# Minibinder variants against a Fructobacillus acetyltransferase

The target is an acetyltransferase from Fructobacillus.

Target sequence: MNIRQATIEDAAAIHALAMAAFGRDQVPLTLIEQQLNFGRVTYLVMEDFSAFLSYRQTLDEVDLSFVAVKPNAQGKGLGQSLLQAMLAQLQDVTVYLEVAENNQVARHLYEKAGFQIYARREKYYHDGQTAIMMEKSL

Starting binder sequence: LKPRVNPDYFAMLLPNFERALKRFLKMRDKIESGKGEGDDEEKLQILEEALIDIFNDMYEPPDQ

Modelled complex:
């Protein structure tokens, strides 16, 4: 299992992965390039670009932004592997994330990893869905 | 409002921005009230940089 931190040379591959996983340009190439150039957002990728996650650490807080797995690679525990790799590299922080209320797959992933719900924001997404806000202290 | 980003993507970053803003304001108020400690000025700078970065990520730059 080869997980590594991405560099700017990976930006186009990450963008293609995100397009495949989300079905739309939810993570634009220019955003990925900006984040990789400034080094304040960490991207962890599977070496074959079957999945990635991204997070931002500010002092003792971490925001988990995206976890994406290509459709043809889903069901193989890649999201869990990336999440555990991120958590293993962190200490003395609190990790925060948001997930749509009806996204049962992602919610199960985070709950299994020890994240706990700390808030809900109704009508948070433009389609009217509630955001489930989760945290985990390390 | 006609942002250059997908509304779901923008909404995903808003909690990050809100939390960064609250942390920045709290640290600023602590320092301005004369209660600053040790490396608080450095922490304030780090919080400010995070706030600016998150804000910029909420909008797709036109040709950046």
């Amino acid at each position: 299992m080869n997980i590594r931190q991405a560099t700017i040379e990976d930006a186009a591959a990450i963008h293609a992965l995100a397009m495949a996983a989300f079905g739309r340009d939810q993570v634009p190439l220019t955003l990925i390039e900006q984040q990789l150039n400034f080094g304040r957002v960490t991207y962890l990728v599977m070496e074959d670009f079957s999945a990635f996650l991204s997070y931002r650490q500010t002092l003792d807080e971490v925001d988990l932004s995206f976890v994406a797995v290509k459709p043809n690679a889903q069901g193989k525990g890649l999201g869990q592997s990336l999440l555990q790799a991120m958590l293993a590299q962190l200490q003395d922080v609190t990790v925060y994330l948001e997930v749509a209320e009806n996204n049962q797959v992602a919610r199960h992933l985070y709950e299994k990893a020890g994240f706990q719900i700390y808030a809900r924001r109704e009508k948070y997404y433009h389609d009217g869905q509630t955001a489930i806000m989760m945290e985990k202290s390390l | 409002l006609k942002p250059r980003v997908n509304p779901d993507y923008f909404a995903m970053l808003l909690p990050n921005f809100e939390r960064a803003l609250k942390r920045f304001l709290k640290m600023r108020d602590k320092i301005e009230s004369g209660k600053g400690e040790g490396d608080d000025e450095e922490k304030l700078q780090i919080l400010e940089e995070a706030l600016i970065d998150i804000f910029n990520d909420m909008y797709e730059p036109p040709d950046q």

All structures here are computed, so every effect on binding is a prediction rather than a measurement.

## The rim near target Arg40, Arg24 and His126

The first mutant carries D53S in the binder's second helix, where Asp53 rests against target Arg40 and forms a salt bridge with it. The D53S variant is predicted to keep its affinity. Ser53 still touches Arg40 and adds a hydrogen bond to target Arg56, which may offset the lost charge pair. The starting design remains the baseline, the best design so far, on which each mutant is built.

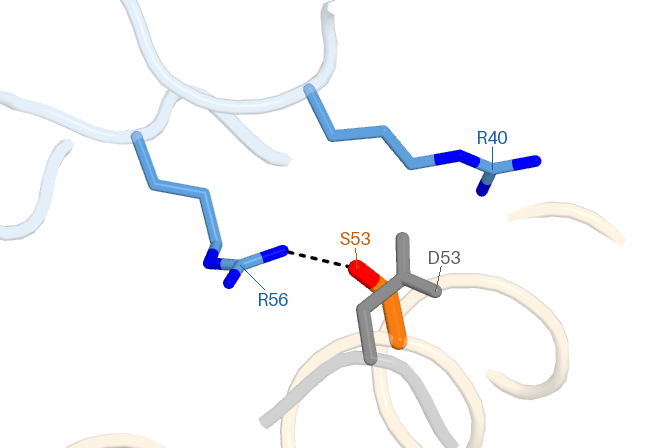
D53S with target Arg40 and Arg56, showing the old side chain in gray, the new one in orange and target residues in blue. The close-ups each come from a single predicted structure, whose polar contacts are dashed; some don't hold up in repeat predictions, and the text doesn't count them.

D8A replaces an aspartate paired with target Arg24, and K43R a lysine lying against target Leu59. Should both swaps be made, recognition of the target is expected to continue essentially unaltered. Ala8 only grazes target Gln26, and Arg43 stays on Leu59. Binder Arg19 gains a salt bridge to target Glu98, perhaps balancing the lost pair and some lost packing elsewhere. Neither swap is kept.

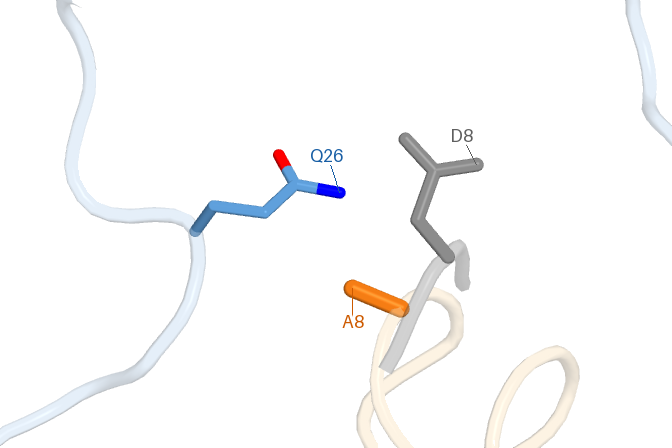
D8A near target Gln26, with the old binder laid onto the new pose.

P7I and P61N exchange two binder prolines, the first touching target His126 and the second brushing target Thr30 and Gln34. Introduced into this binder, they are a neutral change for predicted binding. Neither new residue holds a steady contact, suggesting that the proline contacts contribute little. The baseline stands.

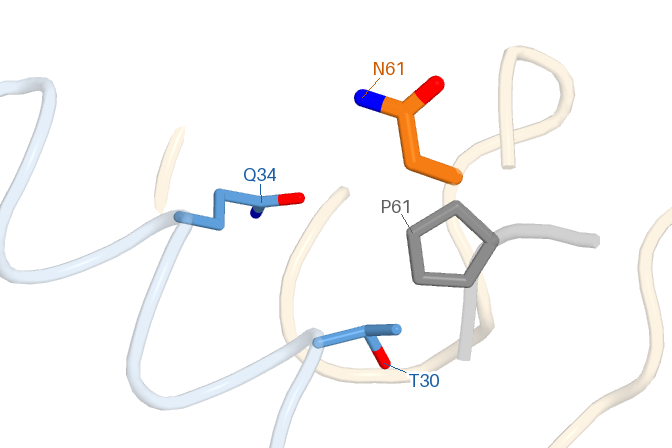
P61N beside target Thr30 and Gln34.

## Target Asp60, Glu61, Asp63 and their surroundings

D8Q alters the partner of target Arg24, while R19F replaces an arginine that bridges to target Glu61 and Asp63 and leans on target Tyr96. Following these swaps, the modelled complex shows severely impaired binding. No reliable pose emerges, so new contacts cannot be read. A phenyl ring plausibly suits the two carboxylates poorly, though its effect is not isolated.

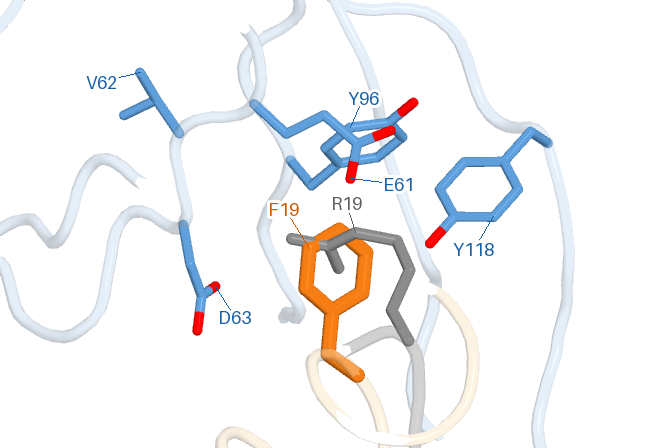
R19F among target Glu61, Asp63 and Tyr96.

R19P removes the same arginine, and P61A the binder proline that brushes target Thr30 and Gln34. If they are introduced, binding is predicted to weaken drastically. The binder cannot be placed with confidence. Proline offers the acidic residues no charge and lacks a backbone amide hydrogen, so it may also distort the middle of the first helix.

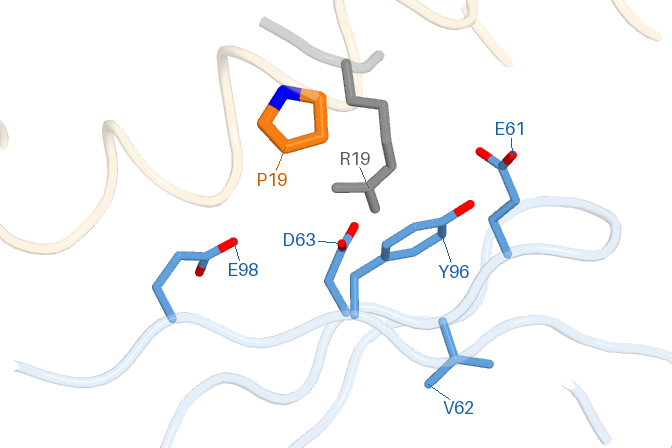
R19P with target Glu61, Asp63, Tyr96 and Glu98.

R19K comes with R23V. Like Arg19, binder Arg23 meets acidic residues: it pairs with target Asp60 and Glu61, lies against target Leu59 and hydrogen-bonds to the backbone of target Thr58. With the binder so modified, its computed affinity falls steeply, and no trustworthy pose is found. Lysine's charge at position 19 is apparently insufficient when a short, nonpolar valine occupies position 23.

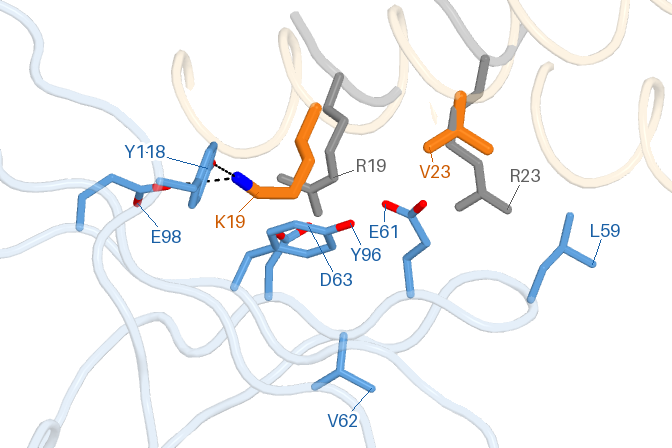
R19K and R23V facing target Leu59, Glu61, Asp63 and Tyr96.

R23P replaces that same well-connected arginine, and A50E an alanine resting on target Thr58. This variant loses much of its predicted affinity. Its placement is uncertain, but either swap could be responsible: proline may break the helix, and glutamate brings bulk and negative charge near an acidic surface.

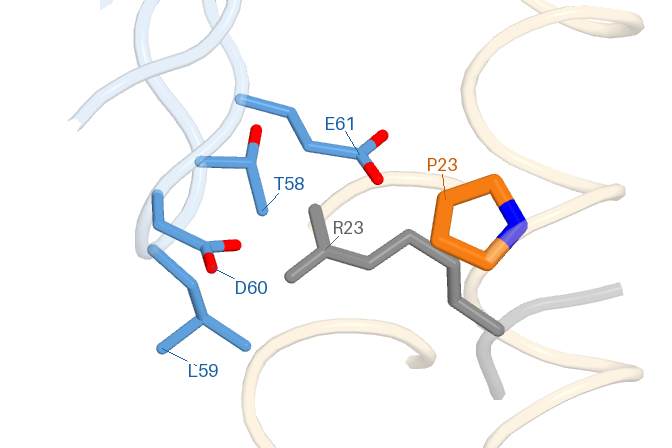
R23P beside target Thr58, Leu59, Asp60 and Glu61.

R19H changes the partner of target Glu61 and Asp63. D57H replaces an aspartate that touches target Leu31, hydrogen-bonds to target Gln34 and Gln35, and pairs with target Arg56. Should both be made, modelled recognition will stay about the same. His19 hydrogen-bonds to Glu61, while His57 lies against Leu31 and Gln35 and hydrogen-bonds to Arg56. These polar contacts, with a new one from binder Asn6 to target Gln26, may stand in for the salt bridges.

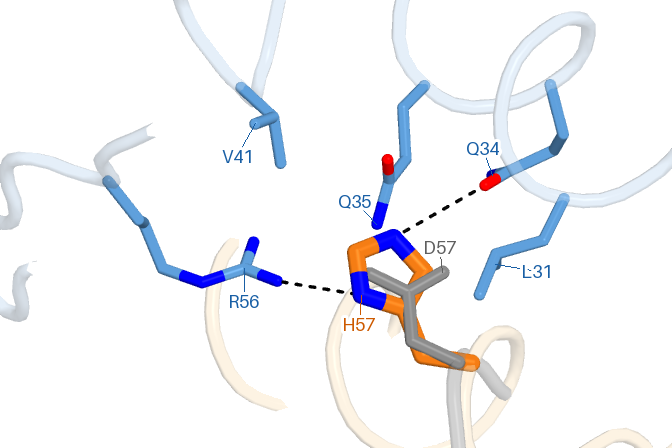
D57H among target Leu31, Gln34, Gln35 and Arg56.

E18K reverses the charge of a glutamate paired with target Arg121, and R23K changes the arginine spanning target Thr58 to Glu61. Together they are a setback for predicted binding. Lys18 finds no steady partner and is probably repelled by Arg121. Lys23 preserves the salt bridges but not the packing or the backbone hydrogen bond. The starting design is still the baseline.

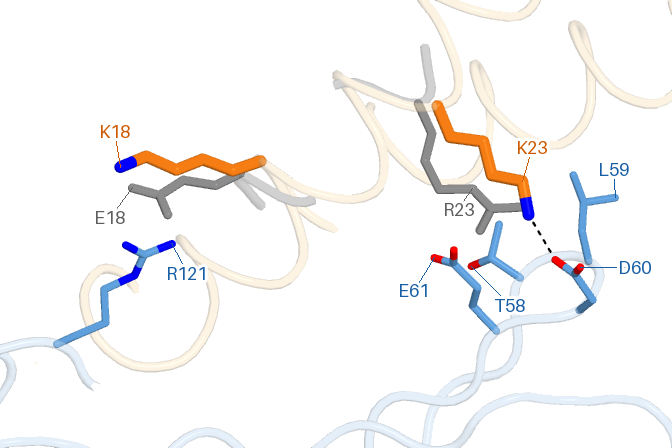
R23K and E18K with target Leu59, Asp60, Glu61 and Arg121.

## Target Leu59 and the surface around Thr30

K43A shortens the lysine on target Leu59, while E60T replaces a binder loop glutamate that scarcely reaches target Thr30. Following these swaps, the complex shows improved binding in the prediction. Ala43 still touches Leu59, and Thr60 settles against Thr30 and hydrogen-bonds to target Gln34, although binder Arg23 loses its bond to the target backbone. The loop contacts may explain the gain, but neither swap is tested alone. Both enter the baseline.

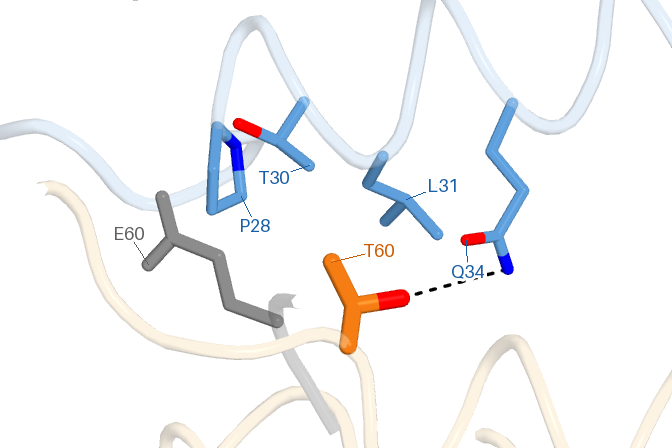
E60T beside target Pro28, Thr30, Leu31 and Gln34.

E18Q neutralizes the partner of target Arg121, and D63N neutralizes the binder's own Asp63, now close to the like-charged target Asp25. If both are introduced, binding is expected to weaken. Gln18 holds Arg121 by a hydrogen bond only, and Asn63 merely skims target Asp25, Pro28 and Thr30. Losing the salt bridge probably costs more than relieving the repulsion returns.

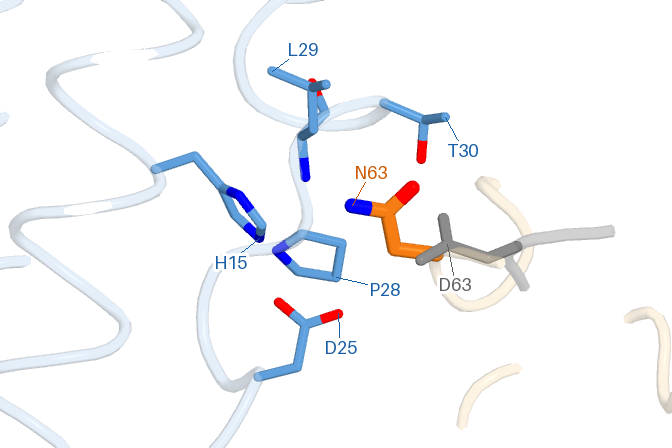
Binder swap D63N near target Asp25, Pro28 and Thr30.

## From target Tyr124 and Arg121 to the acidic patch

A11M enlarges an alanine that touches target Tyr124 and hydrogen-bonds to it through the backbone. The binder is modified by this swap alone, and its predicted affinity holds steady. Met11 makes the same contacts, and binder Arg23 regains its bond to target Thr58. The longer side chain seems to add nothing useful, and alanine stays.

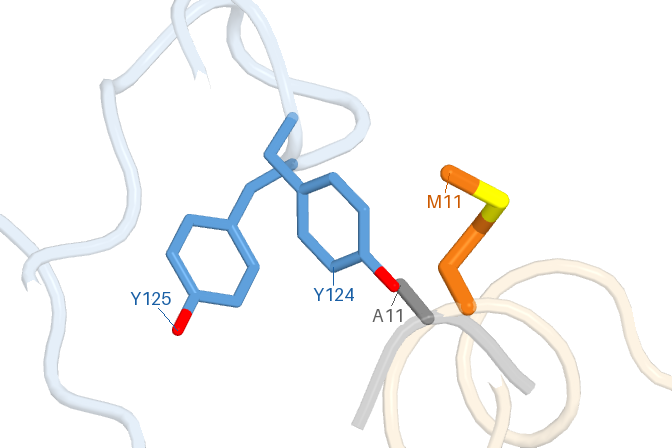
A11M next to target Tyr124 and Tyr125.

R19H and R23H replace both arginines that pair with target Asp60, Glu61 and Asp63. The double histidine variant suffers a large loss of computed affinity. His19 hydrogen-bonds to Asp63 and touches target Tyr96, and His23 rests on target Leu59 and Glu61, but neither forms a salt bridge. Histidine is short and mostly uncharged. Since His19 is tolerated alongside D57H, the likely cause is losing Arg23, or both charges at once.

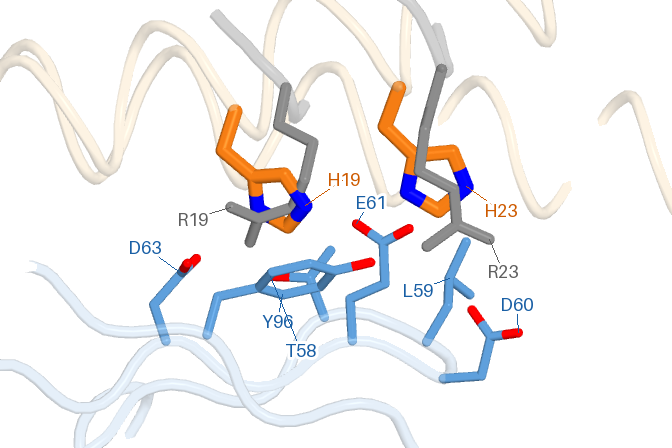
R19H and R23H with target Leu59, Asp60, Glu61, Asp63 and Tyr96.

L14F changes a leucine lying against target Tyr124, and E18Q again changes the partner of target Arg121. Should these swaps be made, recognition is predicted to deteriorate. Phe14 and Gln18 each retain only a glancing contact with those residues. The result again fits a need for negative charge at position 18, although poorer packing by phenylalanine may contribute.

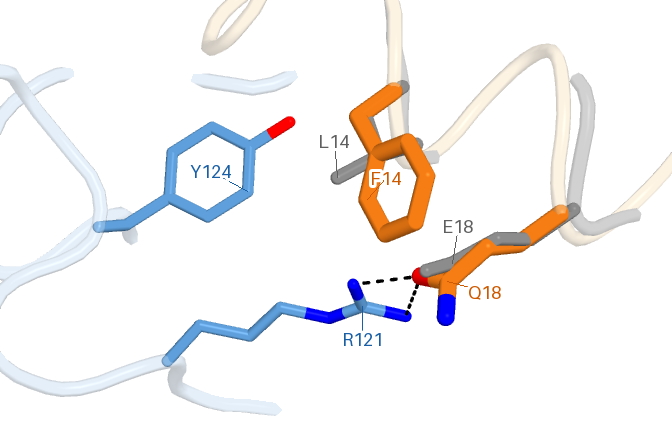
E18Q and L14F beside target Arg121 and Tyr124.

E18Q, opposite target Arg121, next accompanies R23M, which replaces the arginine paired with target Asp60 and Glu61. Introduced into the baseline, the pair is a major setback for modelled binding. Gln18 hydrogen-bonds to Arg121, and Met23 keeps the packing on target Leu59 and Glu61 without the salt bridges. Binder Arg19 also loses its bridge to Glu61. The drop exceeds those of the other E18Q mutants, suggesting that packing cannot replace charge at position 23.

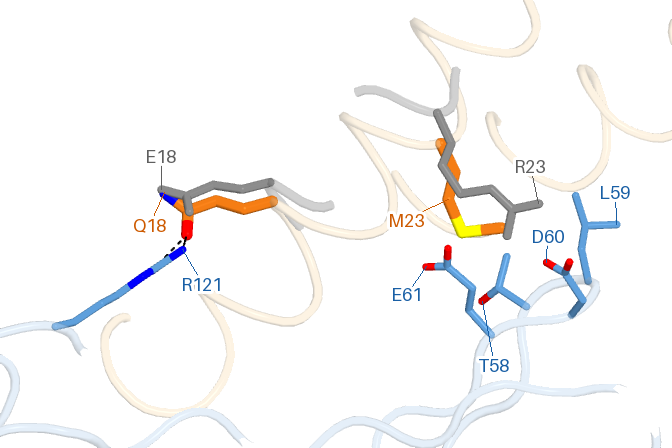
R23M and E18Q with target Leu59, Asp60, Glu61 and Arg121.

R23K and A43G alter two binder residues that both lie against target Leu59. Following these swaps, the complex is predicted to show impaired binding. Lys23 still pairs with target Asp60 and Glu61 but loses the packing, and Gly43 hardly reaches Leu59. Reduced cover of that leucine is a plausible cause, and glycine may also loosen the second helix. The K43A/E60T design remains the baseline.

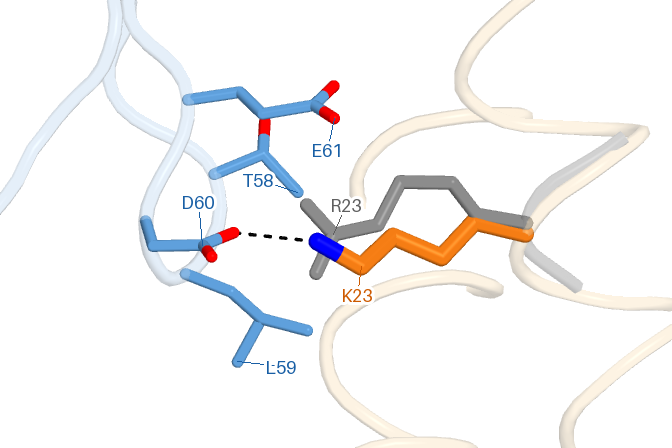
R23K beside target Thr58, Leu59, Asp60 and Glu61.

## Surfaces facing the binder's N-terminal loop and first helix

Y9T replaces a tyrosine that, in this baseline, lies against target Pro28 and Leu31. If it is introduced, binding is predicted to improve greatly. Thr9 hydrogen-bonds to both the backbone and side chain of target Gln26. Binder Arg4 now rests on target Thr30, Leu31 and Gln34, while binder Thr60 loses its contacts and binder Asp57 its bond to Gln34. The small polar residue probably both anchors Gln26 and makes room for the N-terminal loop. Y9T joins the baseline.

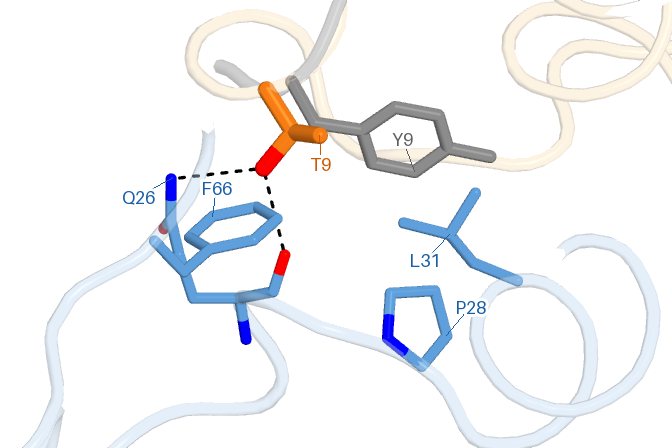
Y9T among target Gln26, Pro28, Leu31 and Phe66.

P15T replaces a helical proline touching target Glu98, Arg121, Tyr124 and Met133, and T60E restores glutamate at a position now without a steady partner. The binder is modified through both swaps, and its expected affinity rises. Thr15 hydrogen-bonds to Tyr124, binder Asp8 engages target His126, and binder Thr9 reaches target Phe66. Binder Glu60 makes no lasting contact, so the new bonds and perhaps a more regular helix are the likelier explanation, though the swaps are not separated. Both are carried forward.

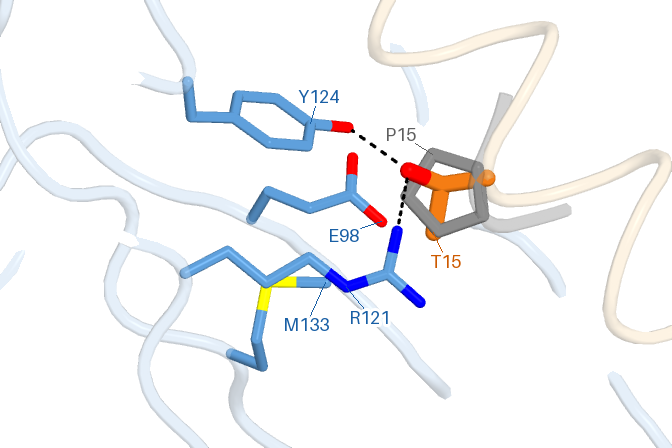
P15T with target Glu98, Arg121, Tyr124 and Met133.

R4Y changes the arginine lying across target Thr30, Leu31 and Gln34, and R19K the one contacting target Glu61, Asp63 and Tyr96. This variant is predicted to lose affinity. Tyr4 touches only Thr30, and Lys19 keeps only the bridge to Asp63. Neither seems able to match the reach of arginine and its broad guanidinium group, and neither is kept.

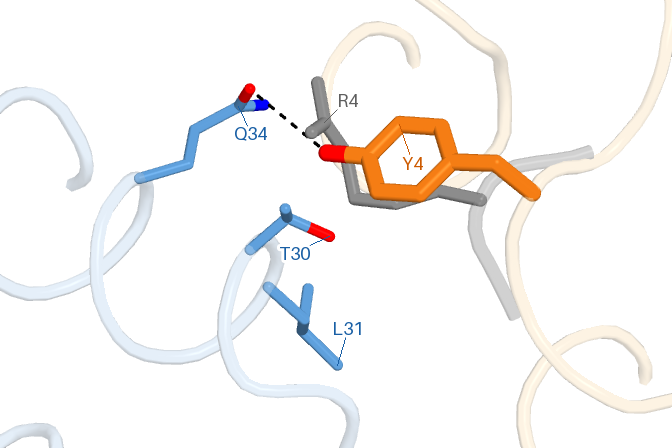
R4Y beside target Thr30, Leu31 and Gln34.

## The whole interface

The best design overall differs from the start by Y9T, P15T and K43A, and is predicted to bind far better, with a confidently modelled interface.

Final sequence: LKPRVNPDTFAMLLTNFERALKRFLKMRDKIESGKGEGDDEEALQILEEALIDIFNDMYEPPDQ

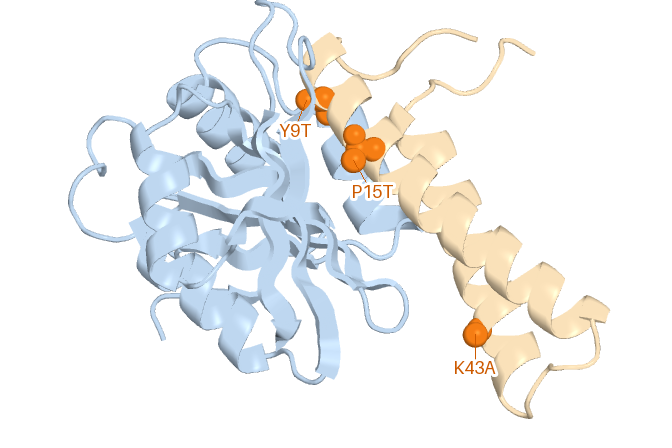
The final complex, with the target in pale blue, the binder in pale orange and side chains that differ from the start as orange spheres.

The predictions favor complementary charges along the binder's first helix: Arg19 and Arg23 against target Asp60, Glu61 and Asp63, and Glu18 against target Arg121. They also favor small hydrogen-bonding side chains earlier in that helix, most clearly Thr9 for target Gln26 and, less certainly, Thr15 for target Tyr124. Binder Arg4 covers the surface around target Leu31.

On the second helix, the preferred model sets nonpolar Ala43, Ile46 and Leu47 around target Leu59, a small Ala50 on target Thr58, and acidic Glu49, Asp53 and Asp57 toward target Arg40 and Arg56. Binder positions 11 and 53 appear more forgiving, accepting methionine and serine respectively.

The predictions argue against replacing binder Arg23, even with lysine, and against neutralizing or reversing binder Glu18. They also disfavor phenylalanine, proline or lysine at position 19, where histidine is tolerated in only one pairing. These cautions all rest on double mutants, so the share of each swap is inferred.